The binder covers a patch of the target built mostly from helix: a stripe of greasy side chains with acidic residues at one end and basic ones towards the other. The target is a DUF5615 domain-containing protein from Cyanophyceae, and the binder is a 90-residue minibinder. Every structure and every outcome on this page is a computer prediction, not an assay result, and whether any of these designs really binds is unknown.

Target: MRYLEPIALDTEEMFLSFMEFRVKAPLLSEADRSTLALARHRVLLCVSDDRRMIEVCEEYGIAYIRMLRLLSQMVQTGHRTVEEVIEMADTLVNERGKWIAQTILSSWKRSLHNF

Starting binder: DRAARTPRVEAEERREGERTITTVRVSVPTERLARRVRDLLARLNGEPVYTEGDKTTYILARNMVIRERGGRWELTLELVDAVDPALLFQ

In silico complex, binder last:
Amino acid sequence: MRYLEPIALDTEEMFLSFMEFRVKAPLLSEADRSTLALARHRVLLCVSDDRRMIEVCEEYGIAYIRMLRLLSQMVQTGHRTVEEVIEMADTLVNERGKWIAQTILSSWKRSLHNF
Amino acid sequence: DRAARTPRVEAEERREGERTITTVRVSVPTERLARRVRDLLARLNGEPVYTEGDKTTYILARNMVIRERGGRWELTLELVDAVDPALLFQ
Repeated sequence: MRYLEPIALDTEEMFLSFMEFRVKAPLLSEADRSTLALARHRVLLCVSDDRRMIEVCEEYGIAYIRMLRLLSQMVQTGHRTVEEVIEMADTLVNERGKWIAQTILSSWKRSLHNF
Repeated sequence: DRAARTPRVEAEERREGERTITTVRVSVPTERLARRVRDLLARLNGEPVYTEGDKTTYILARNMVIRERGGRWELTLELVDAVDPALLFQ
């Protein structure tokens, strides 16, 4: 007899987390709360620069990483060159509307050349 | 029907002085899930639920009622949140 675990059991736990995050992070969007609930129950890495999302991740043990840190790790592991991640970061800022202070961006670019 | 079995949440916020009141309606397919949501929210009452900068927000779920409606189960409530826990009970 083939057992199929109903999606409703996983969905129930995700919905309960979703409701808990409504209380814990009332200023986050419903999409952000859904992302957190999914990451919690599917054990996924949450990529976020939002302080409120990060605080929830820390409280609930959800693995997370900031965008520039992720890009740095891609260089450190050899998956991308420094030039490639600088272009990716510039594209996010210039073409996708992601705001990063220029002092932070410049400091980050310098750090990619650490010896 | 998948739509009939999907949990739904509707919320409407209003500001009352130094506190926010959110009217919440949760619609779920089973009484068990409605009770689990109620019990979860009751466990969080009076706890510091999040911090933003140096401000800690406290929350109270109140007036929680579960009833059956159209083959689904509806939990209605108010969420009161404030940085001063004394304001939760006004």

On the target, Phe15, Leu16, Met19 and Val23 form the greasy stripe. Glu12 and Glu13 supply negative charge, while Arg22, Lys24 and Arg52 supply positive charge. The loop from Arg2 to Ile7 lies nearby. The starting binder lays its helix 1 along the stripe: its Leu33, Val37, Leu40 and Leu44 cover the greasy residues, and its Arg32 and Arg36 form salt bridges with the target's glutamates. Strands add more contacts, with Pro7, Val9, Val26 and Val28 against the target's Phe15, and Val49, Tyr50 and Ile59 near its Val23, Lys24 and Pro26. Each mutant below is built on the baseline, meaning the best design so far.

The first mutant carries D81Y. Asp81 sits on the binder's strand 6, where it only grazes the target's Pro26. The mutant is predicted to strengthen binding, and it becomes the baseline. Tyr81 now rests against Pro26, although the binder's Val49 loses its contact with the target's Val23. The likely reason is that an aromatic ring suits a proline surface better than a small charged side chain does.

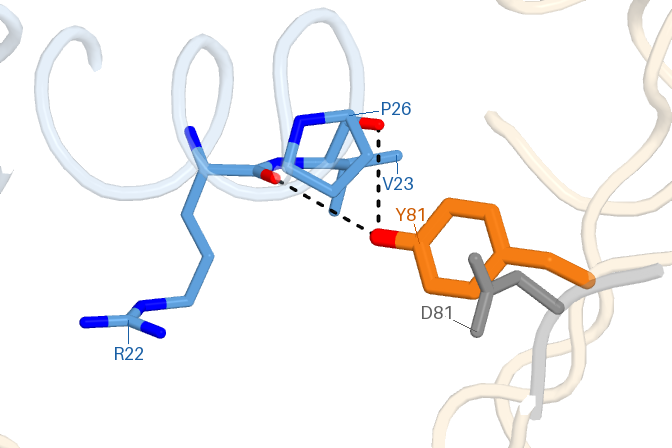
Close-up of D81Y, with the old side chain gray, the new one orange and the target's Arg22, Val23 and Pro26 blue. Only one of the repeated predictions is pictured each time, with dashes for its possible hydrogen bonds; the text follows the consensus of the predictions, so the two can differ.

The next mutant carries V37T. Val37 is in the middle of the binder's helix 1, against the target's Phe15 and Met19. The mutant scores level with the baseline, which stays as it is. Thr37 keeps Met19 but lets go of Phe15. Threonine is close to valine in size, which may be why the change costs so little.

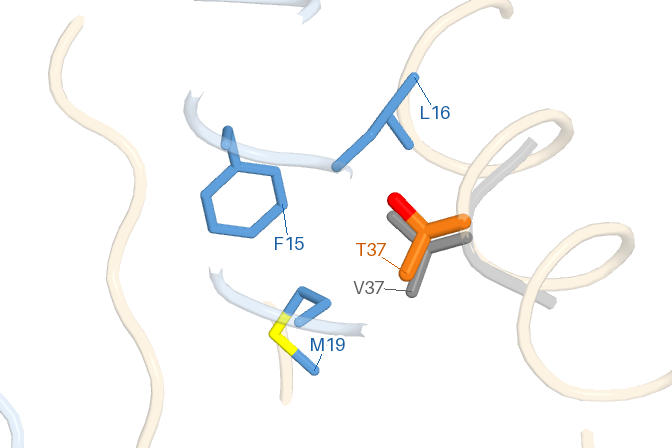
Close-up of V37T, with the target's Phe15, Leu16 and Met19.

Four mutations come together in the next mutant: T30V, L33Y, R36Q and L41F. In the baseline, Thr30 lightly touches the target's Glu12, and Leu33 is buried against Glu12, Phe15 and Leu16. Arg36 bridges to Glu12 and Glu13 and covers Leu16, while Leu41 has slight contact with Met19 and Val23. The mutant is predicted to weaken binding severely, and the baseline is kept. The model finds no reliable placement for this mutant, so its new contacts cannot be read. Losing the positive charge of Arg36 beside two glutamates is a plausible contributor, but nothing here separates the four mutations.

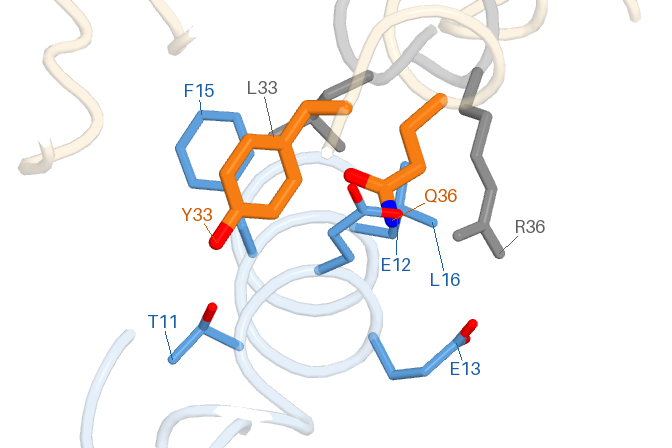
Close-up of L33Y and R36Q, with the mutant laid onto the earlier design's pose and the target's Thr11, Glu12, Glu13, Phe15 and Leu16.

V49A trims a strand 3 side chain that leans on the target's Lys24. The complex is predicted to be neither stabilized nor destabilized, so the baseline does not change. Ala49 has only faint contact with the target's Val23 and Lys24, and the binder's Glu10 picks up a contact with the target's Tyr3. The valine's extra bulk apparently contributes little here.

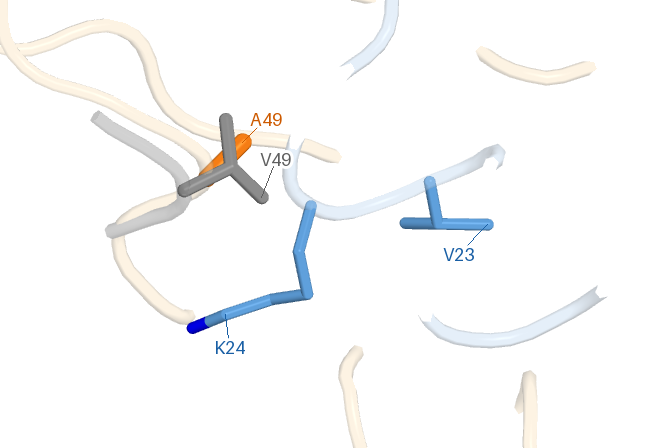
Close-up of V49A, with the old binder laid onto the new pose and the target's Val23 and Lys24.

E10M changes a strand 1 residue that has no steady contact with the target. The mutant scores about the same as the baseline, which stays in place. Met10 finds no steady partner either, which fits the flat result.

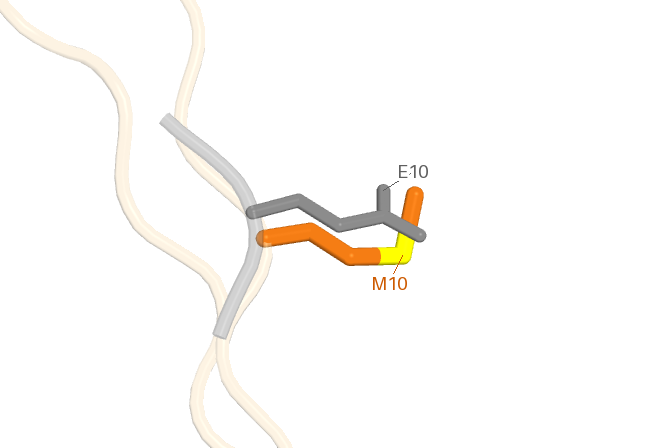
Close-up of E10M, where no target residue is close enough to be drawn.

R32Q removes a charge from helix 1, where Arg32 forms a salt bridge with the target's Glu12. Predicted binding is essentially unchanged, and the mutation is not carried forward. Gln32 makes no steady contact, while the binder's Leu40 gains one with the target's Met19. Arg36 also pairs with Glu12 in the baseline, which may explain why one bridge can be spared.

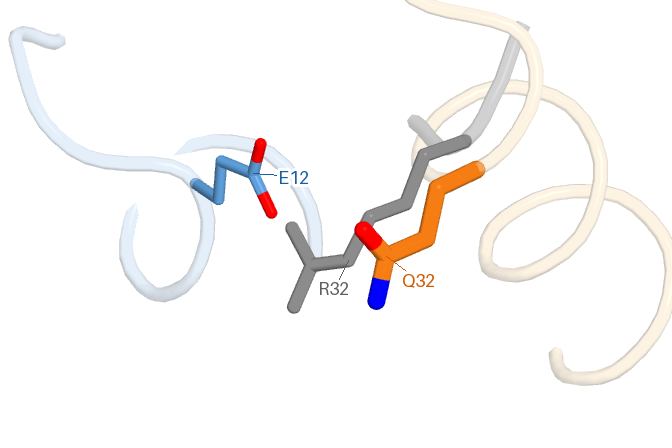
Close-up of R32Q, with the target's Glu12.

The next mutant combines E10M, V49A and F89H. Glu10 has no steady contact, Val49 leans on the target's Lys24, and Phe89, in a loop near the binder's end, touches nothing on the target. The mutant scores above the baseline, and all three mutations are carried forward. Met10 now covers the target's Leu4, Ala49 makes only faint contacts, and His89 makes none. Nearby, the binder's Arg8 settles against the target's Glu5 and Pro6, and the backbone of Pro7 hydrogen-bonds with that of Ile7. A greasy methionine suits Leu4, but E10M and V49A each leave the score flat alone and F89H is not tested alone, so the gain belongs to the set.

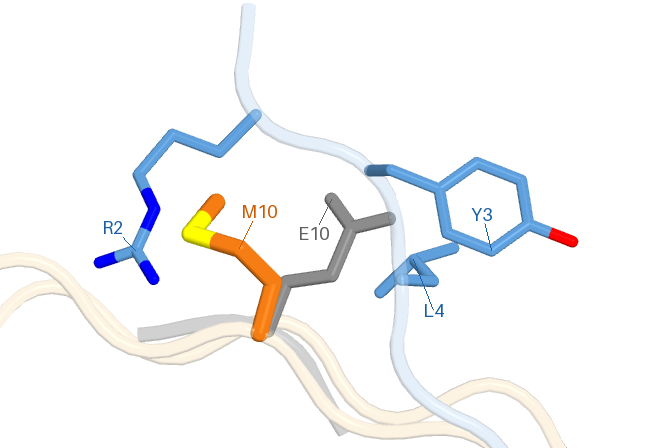
Close-up of E10M, with the old binder laid onto the new pose and the target's Arg2, Tyr3 and Leu4.

Another mutant brings M10L, V37F, Y50E and I59L. In the baseline, Met10 covers the target's Leu4, Val37 touches Phe15, Leu16 and Met19, Tyr50 rests on Pro26, and Ile59 sits against Val23. This mutant is predicted to weaken binding, and the baseline stands. Leu10 loses its partner, Phe37 drops Phe15, Glu50 shifts from Pro26 to Leu27, and Leu59 keeps Val23. The backbone hydrogen bond between Pro7 and the target's Ile7 is also lost. Trading an aromatic ring for a charge beside Pro26 may hurt, though the blame cannot be assigned to one mutation.

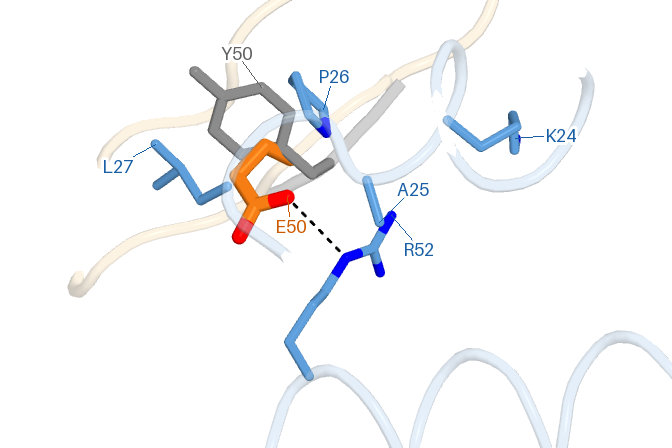
Close-up of Y50E, with the target's Lys24, Ala25, Pro26, Leu27 and Arg52.

A11S, A49V and V65D make up the next mutant. Ala11 grazes the target's Arg22, Ala49 grazes Val23 and Lys24, and Val65 has no steady contact. The mutant scores on a par with the baseline, which remains. Ser11 hydrogen-bonds to Arg22 and Val49 leans on Lys24 again, while Asp65 still touches nothing. The binder also loses a hydrogen bond from the backbone of Pro48 to Lys24, so gains and losses may roughly cancel.

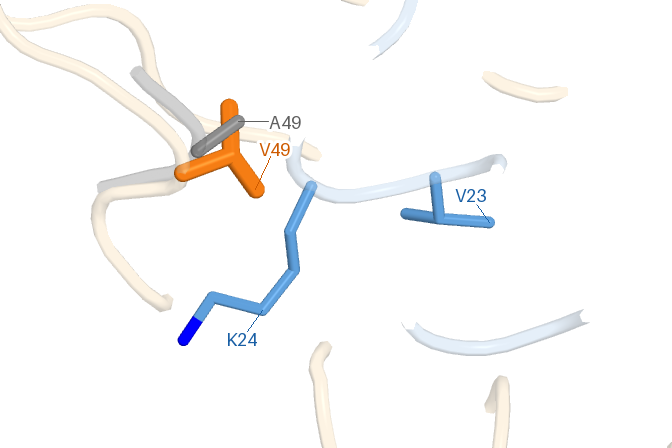
Close-up of A49V, with the target's Val23 and Lys24.

R8F, R32H and L33H arrive together. Arg8 lies along the target's Leu4, Glu5 and Pro6, Arg32 bridges to Glu12, and Leu33 is buried against Glu12, Phe15 and Leu16. The complex is predicted to be strongly destabilized, and the baseline holds. Phe8 leaves the loop for a faint touch on Phe15, His32 only grazes Glu12, and His33 loses Leu16. Backbone hydrogen bonds from the binder's Pro7 and Val9 to the target's loop disappear too. A polar histidine is probably a poor match for the greasy spot under Leu33, but the three mutations are not separated.

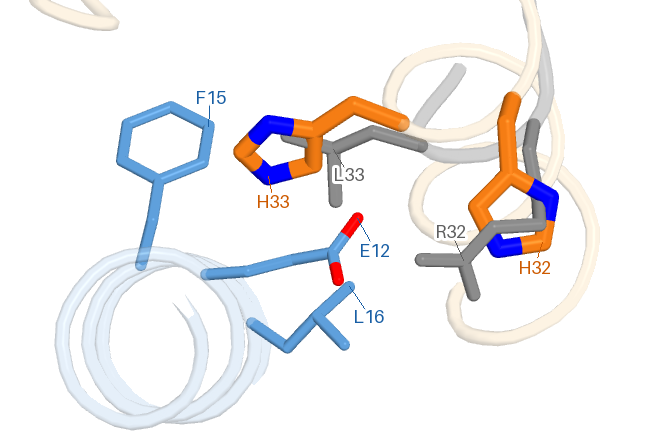
Close-up of R32H and L33H, with the target's Glu12, Phe15 and Leu16.

V37L returns to the middle of helix 1, where Val37 touches the target's Phe15, Leu16 and Met19. No real change in binding is predicted, and the baseline is retained. Leu37 touches the same three residues, as expected when one greasy side chain replaces another.

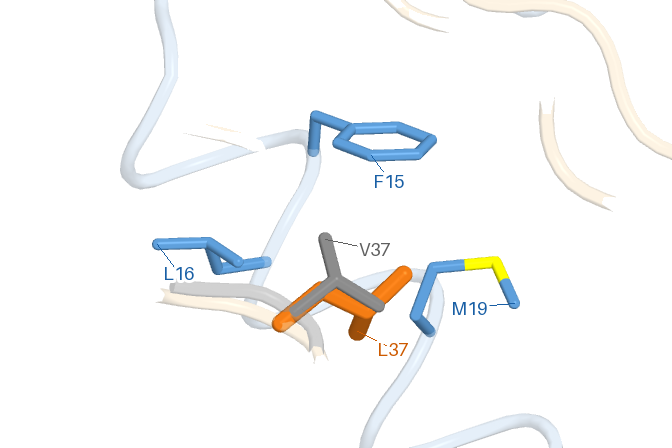
Close-up of V37L, with the target's Phe15, Leu16 and Met19.

Three tyrosines enter with R8Y, R36Y and E52Y. Arg8 covers the target's Leu4, Glu5 and Pro6, Arg36 bridges to Glu12 and Glu13 and covers Leu16, and Glu52 has slight contact with Leu27. The mutant scores below the baseline and is set aside. Tyr8 holds all three of the old contacts, Tyr36 keeps only Leu16, and Tyr52 has no steady contact. The lost salt bridges at position 36 are a likely cause, since tyrosine carries no positive charge, but the mutations are not tested apart.

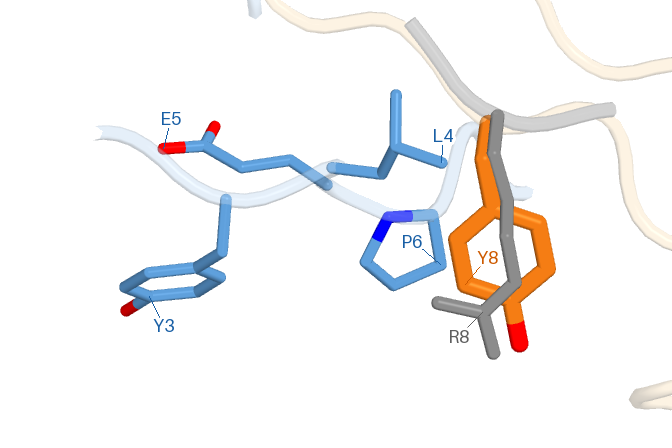
Close-up of R8Y, with the target's Tyr3, Leu4, Glu5 and Pro6.

The next mutant holds P7A, R8S, R25K and R32M. Pro7 touches the target's Phe15 and pairs backbone to backbone with Ile7, Arg8 covers Leu4, Glu5 and Pro6, Arg25 reaches Leu4, and Arg32 bridges to Glu12. The mutant is predicted to destabilize the complex, so the baseline remains. Ala7 keeps Phe15 but not the backbone bond, and Ser8, Lys25 and Met32 have no steady contacts. Serine is probably too short to replace Arg8 along the loop, though the other mutations may matter as much.

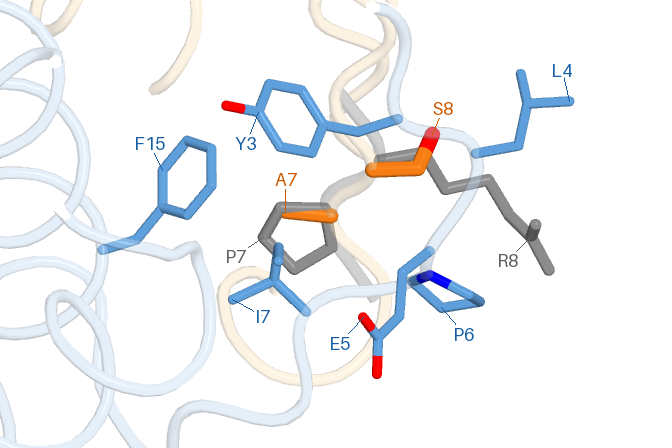
Close-up of P7A and R8S, with the target's Tyr3, Leu4, Glu5, Pro6, Ile7 and Phe15.

V24L enlarges a strand 2 side chain that barely reaches the target's Met19. The score hardly moves, and the baseline stays. Leu24 makes faint contact with Met19 and Arg22, while the binder's Val37 loses Leu16. The position sits at the margin of the interface, which fits the flat result.

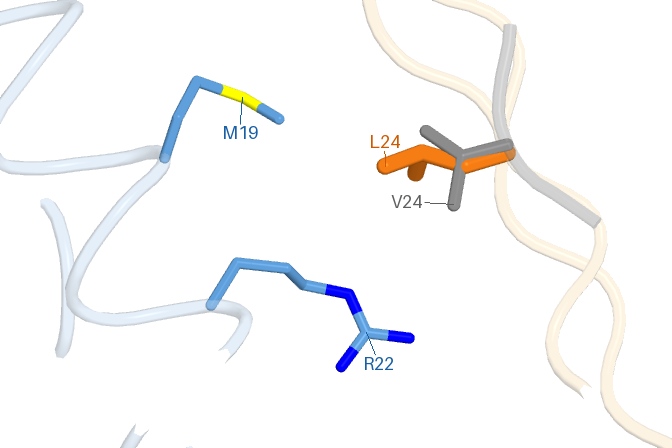
Close-up of V24L, with the target's Met19 and Arg22.

V9Y, R25Y, V37T and Y50F form another group. Val9 touches the target's Ile7 and Phe15 and pairs by backbone with Glu5, Arg25 reaches Leu4, Val37 covers Phe15, Leu16 and Met19, and Tyr50 rests on Pro26. The mutant is predicted to strengthen binding, and all four mutations join the baseline. Tyr9 keeps the backbone bond and Ile7, gives up Phe15, and reaches Phe18, Met19, Arg22 and Glu30, with a hydrogen bond to Arg22. Tyr25 touches Arg2 and Leu4 and hydrogen-bonds to Arg2. Thr37 keeps only Met19, and Phe50 stays on Pro26. Elsewhere, the binder's Glu12 forms a salt bridge with the target's Arg2. Tyrosine, both aromatic and polar, plausibly suits this mix of greasy and charged neighbors, but the group's gain cannot be divided.

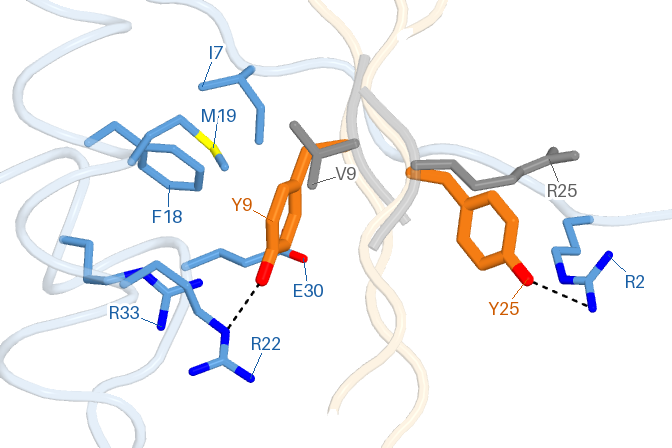
Close-up of V9Y and R25Y, with the target's Arg2, Ile7, Phe18, Met19, Arg22, Glu30 and Arg33.

P7M, E12W and R36K are made together. Pro7 touches the target's Phe15 and pairs by backbone with Ile7, the binder's Glu12 bridges to Arg2, and Arg36 bridges to the target's Glu12 and Glu13 and covers Leu16. The mutant scores far below the baseline, which is left unchanged. Met7 keeps Phe15 without the backbone bond, Trp12 has no steady contact, and Lys36 keeps Glu12 and Leu16 but loses Glu13. Tryptophan cannot replace the negative charge facing Arg2, a likely part of the loss, though the three mutations are not separated.

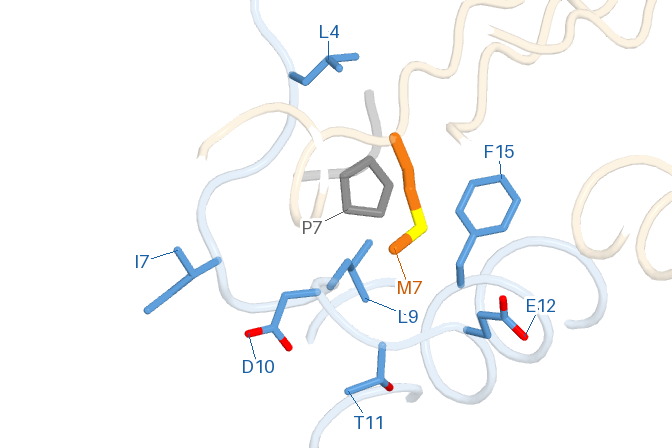
Close-up of P7M, with the target's Leu4, Ile7, Leu9, Asp10, Thr11, Glu12 and Phe15.

The best design overall is therefore the baseline carrying D81Y, E10M, V49A, F89H, V9Y, R25Y, V37T and Y50F. It is predicted to bind far more strongly than the starting design, with a confidently modelled interface.

Final binder: DRAARTPRYMAEERREGERTITTVYVSVPTERLARRTRDLLARLNGEPAFTEGDKTTYILARNMVIRERGGRWELTLELVYAVDPALLHQ

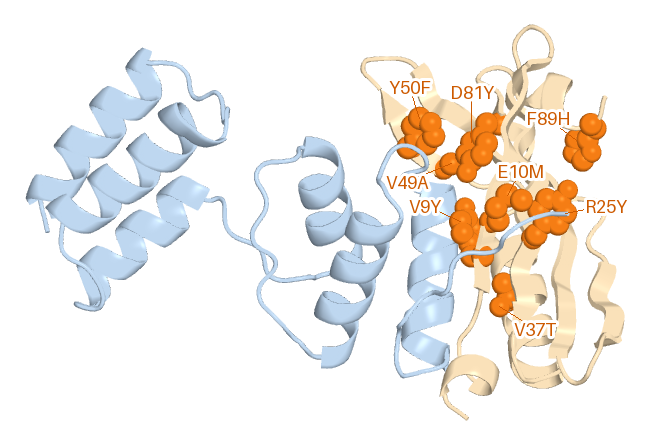
The whole final complex, with the target pale blue, the binder pale orange and the side chains that differ from the start shown as orange spheres.

Taken together, the predictions favor a binder that matches this target's greasy stripe and also answers the charges around it. On helix 1, a greasy Leu33 over Phe15 and Leu16 looks worth keeping, since both mutants that change it score far lower, though always alongside other mutations. Arg36 looks important for the same reason and with the same doubt: glutamine, tyrosine and even lysine all appear in weaker groups. Arg32 is more forgiving, because glutamine alone changes nothing. Position 37 accepts valine, threonine or leucine, while phenylalanine appears only in a weaker group.

Along the target's loop, the predictions favor keeping Pro7 and a long, positively charged Arg8, as every mutant that replaces either one scores lower, again in groups. Tyrosines at 9 and 25 and a negative charge at 12 go with the strongest prediction, reaching Arg2 and Arg22 as well as greasy neighbors. Near Pro26, an aromatic residue is favored: Tyr81 is supported by a mutation tested alone, while at position 50 the aromatic residues fare better than glutamate, though only in groups. Positions 24 and 49 matter little, with small greasy side chains serving equally well. What to avoid, on this evidence, is a polar side chain in place of Leu33, the loss of positive charge facing Glu12 and Glu13, and a short side chain where Arg8 follows the loop.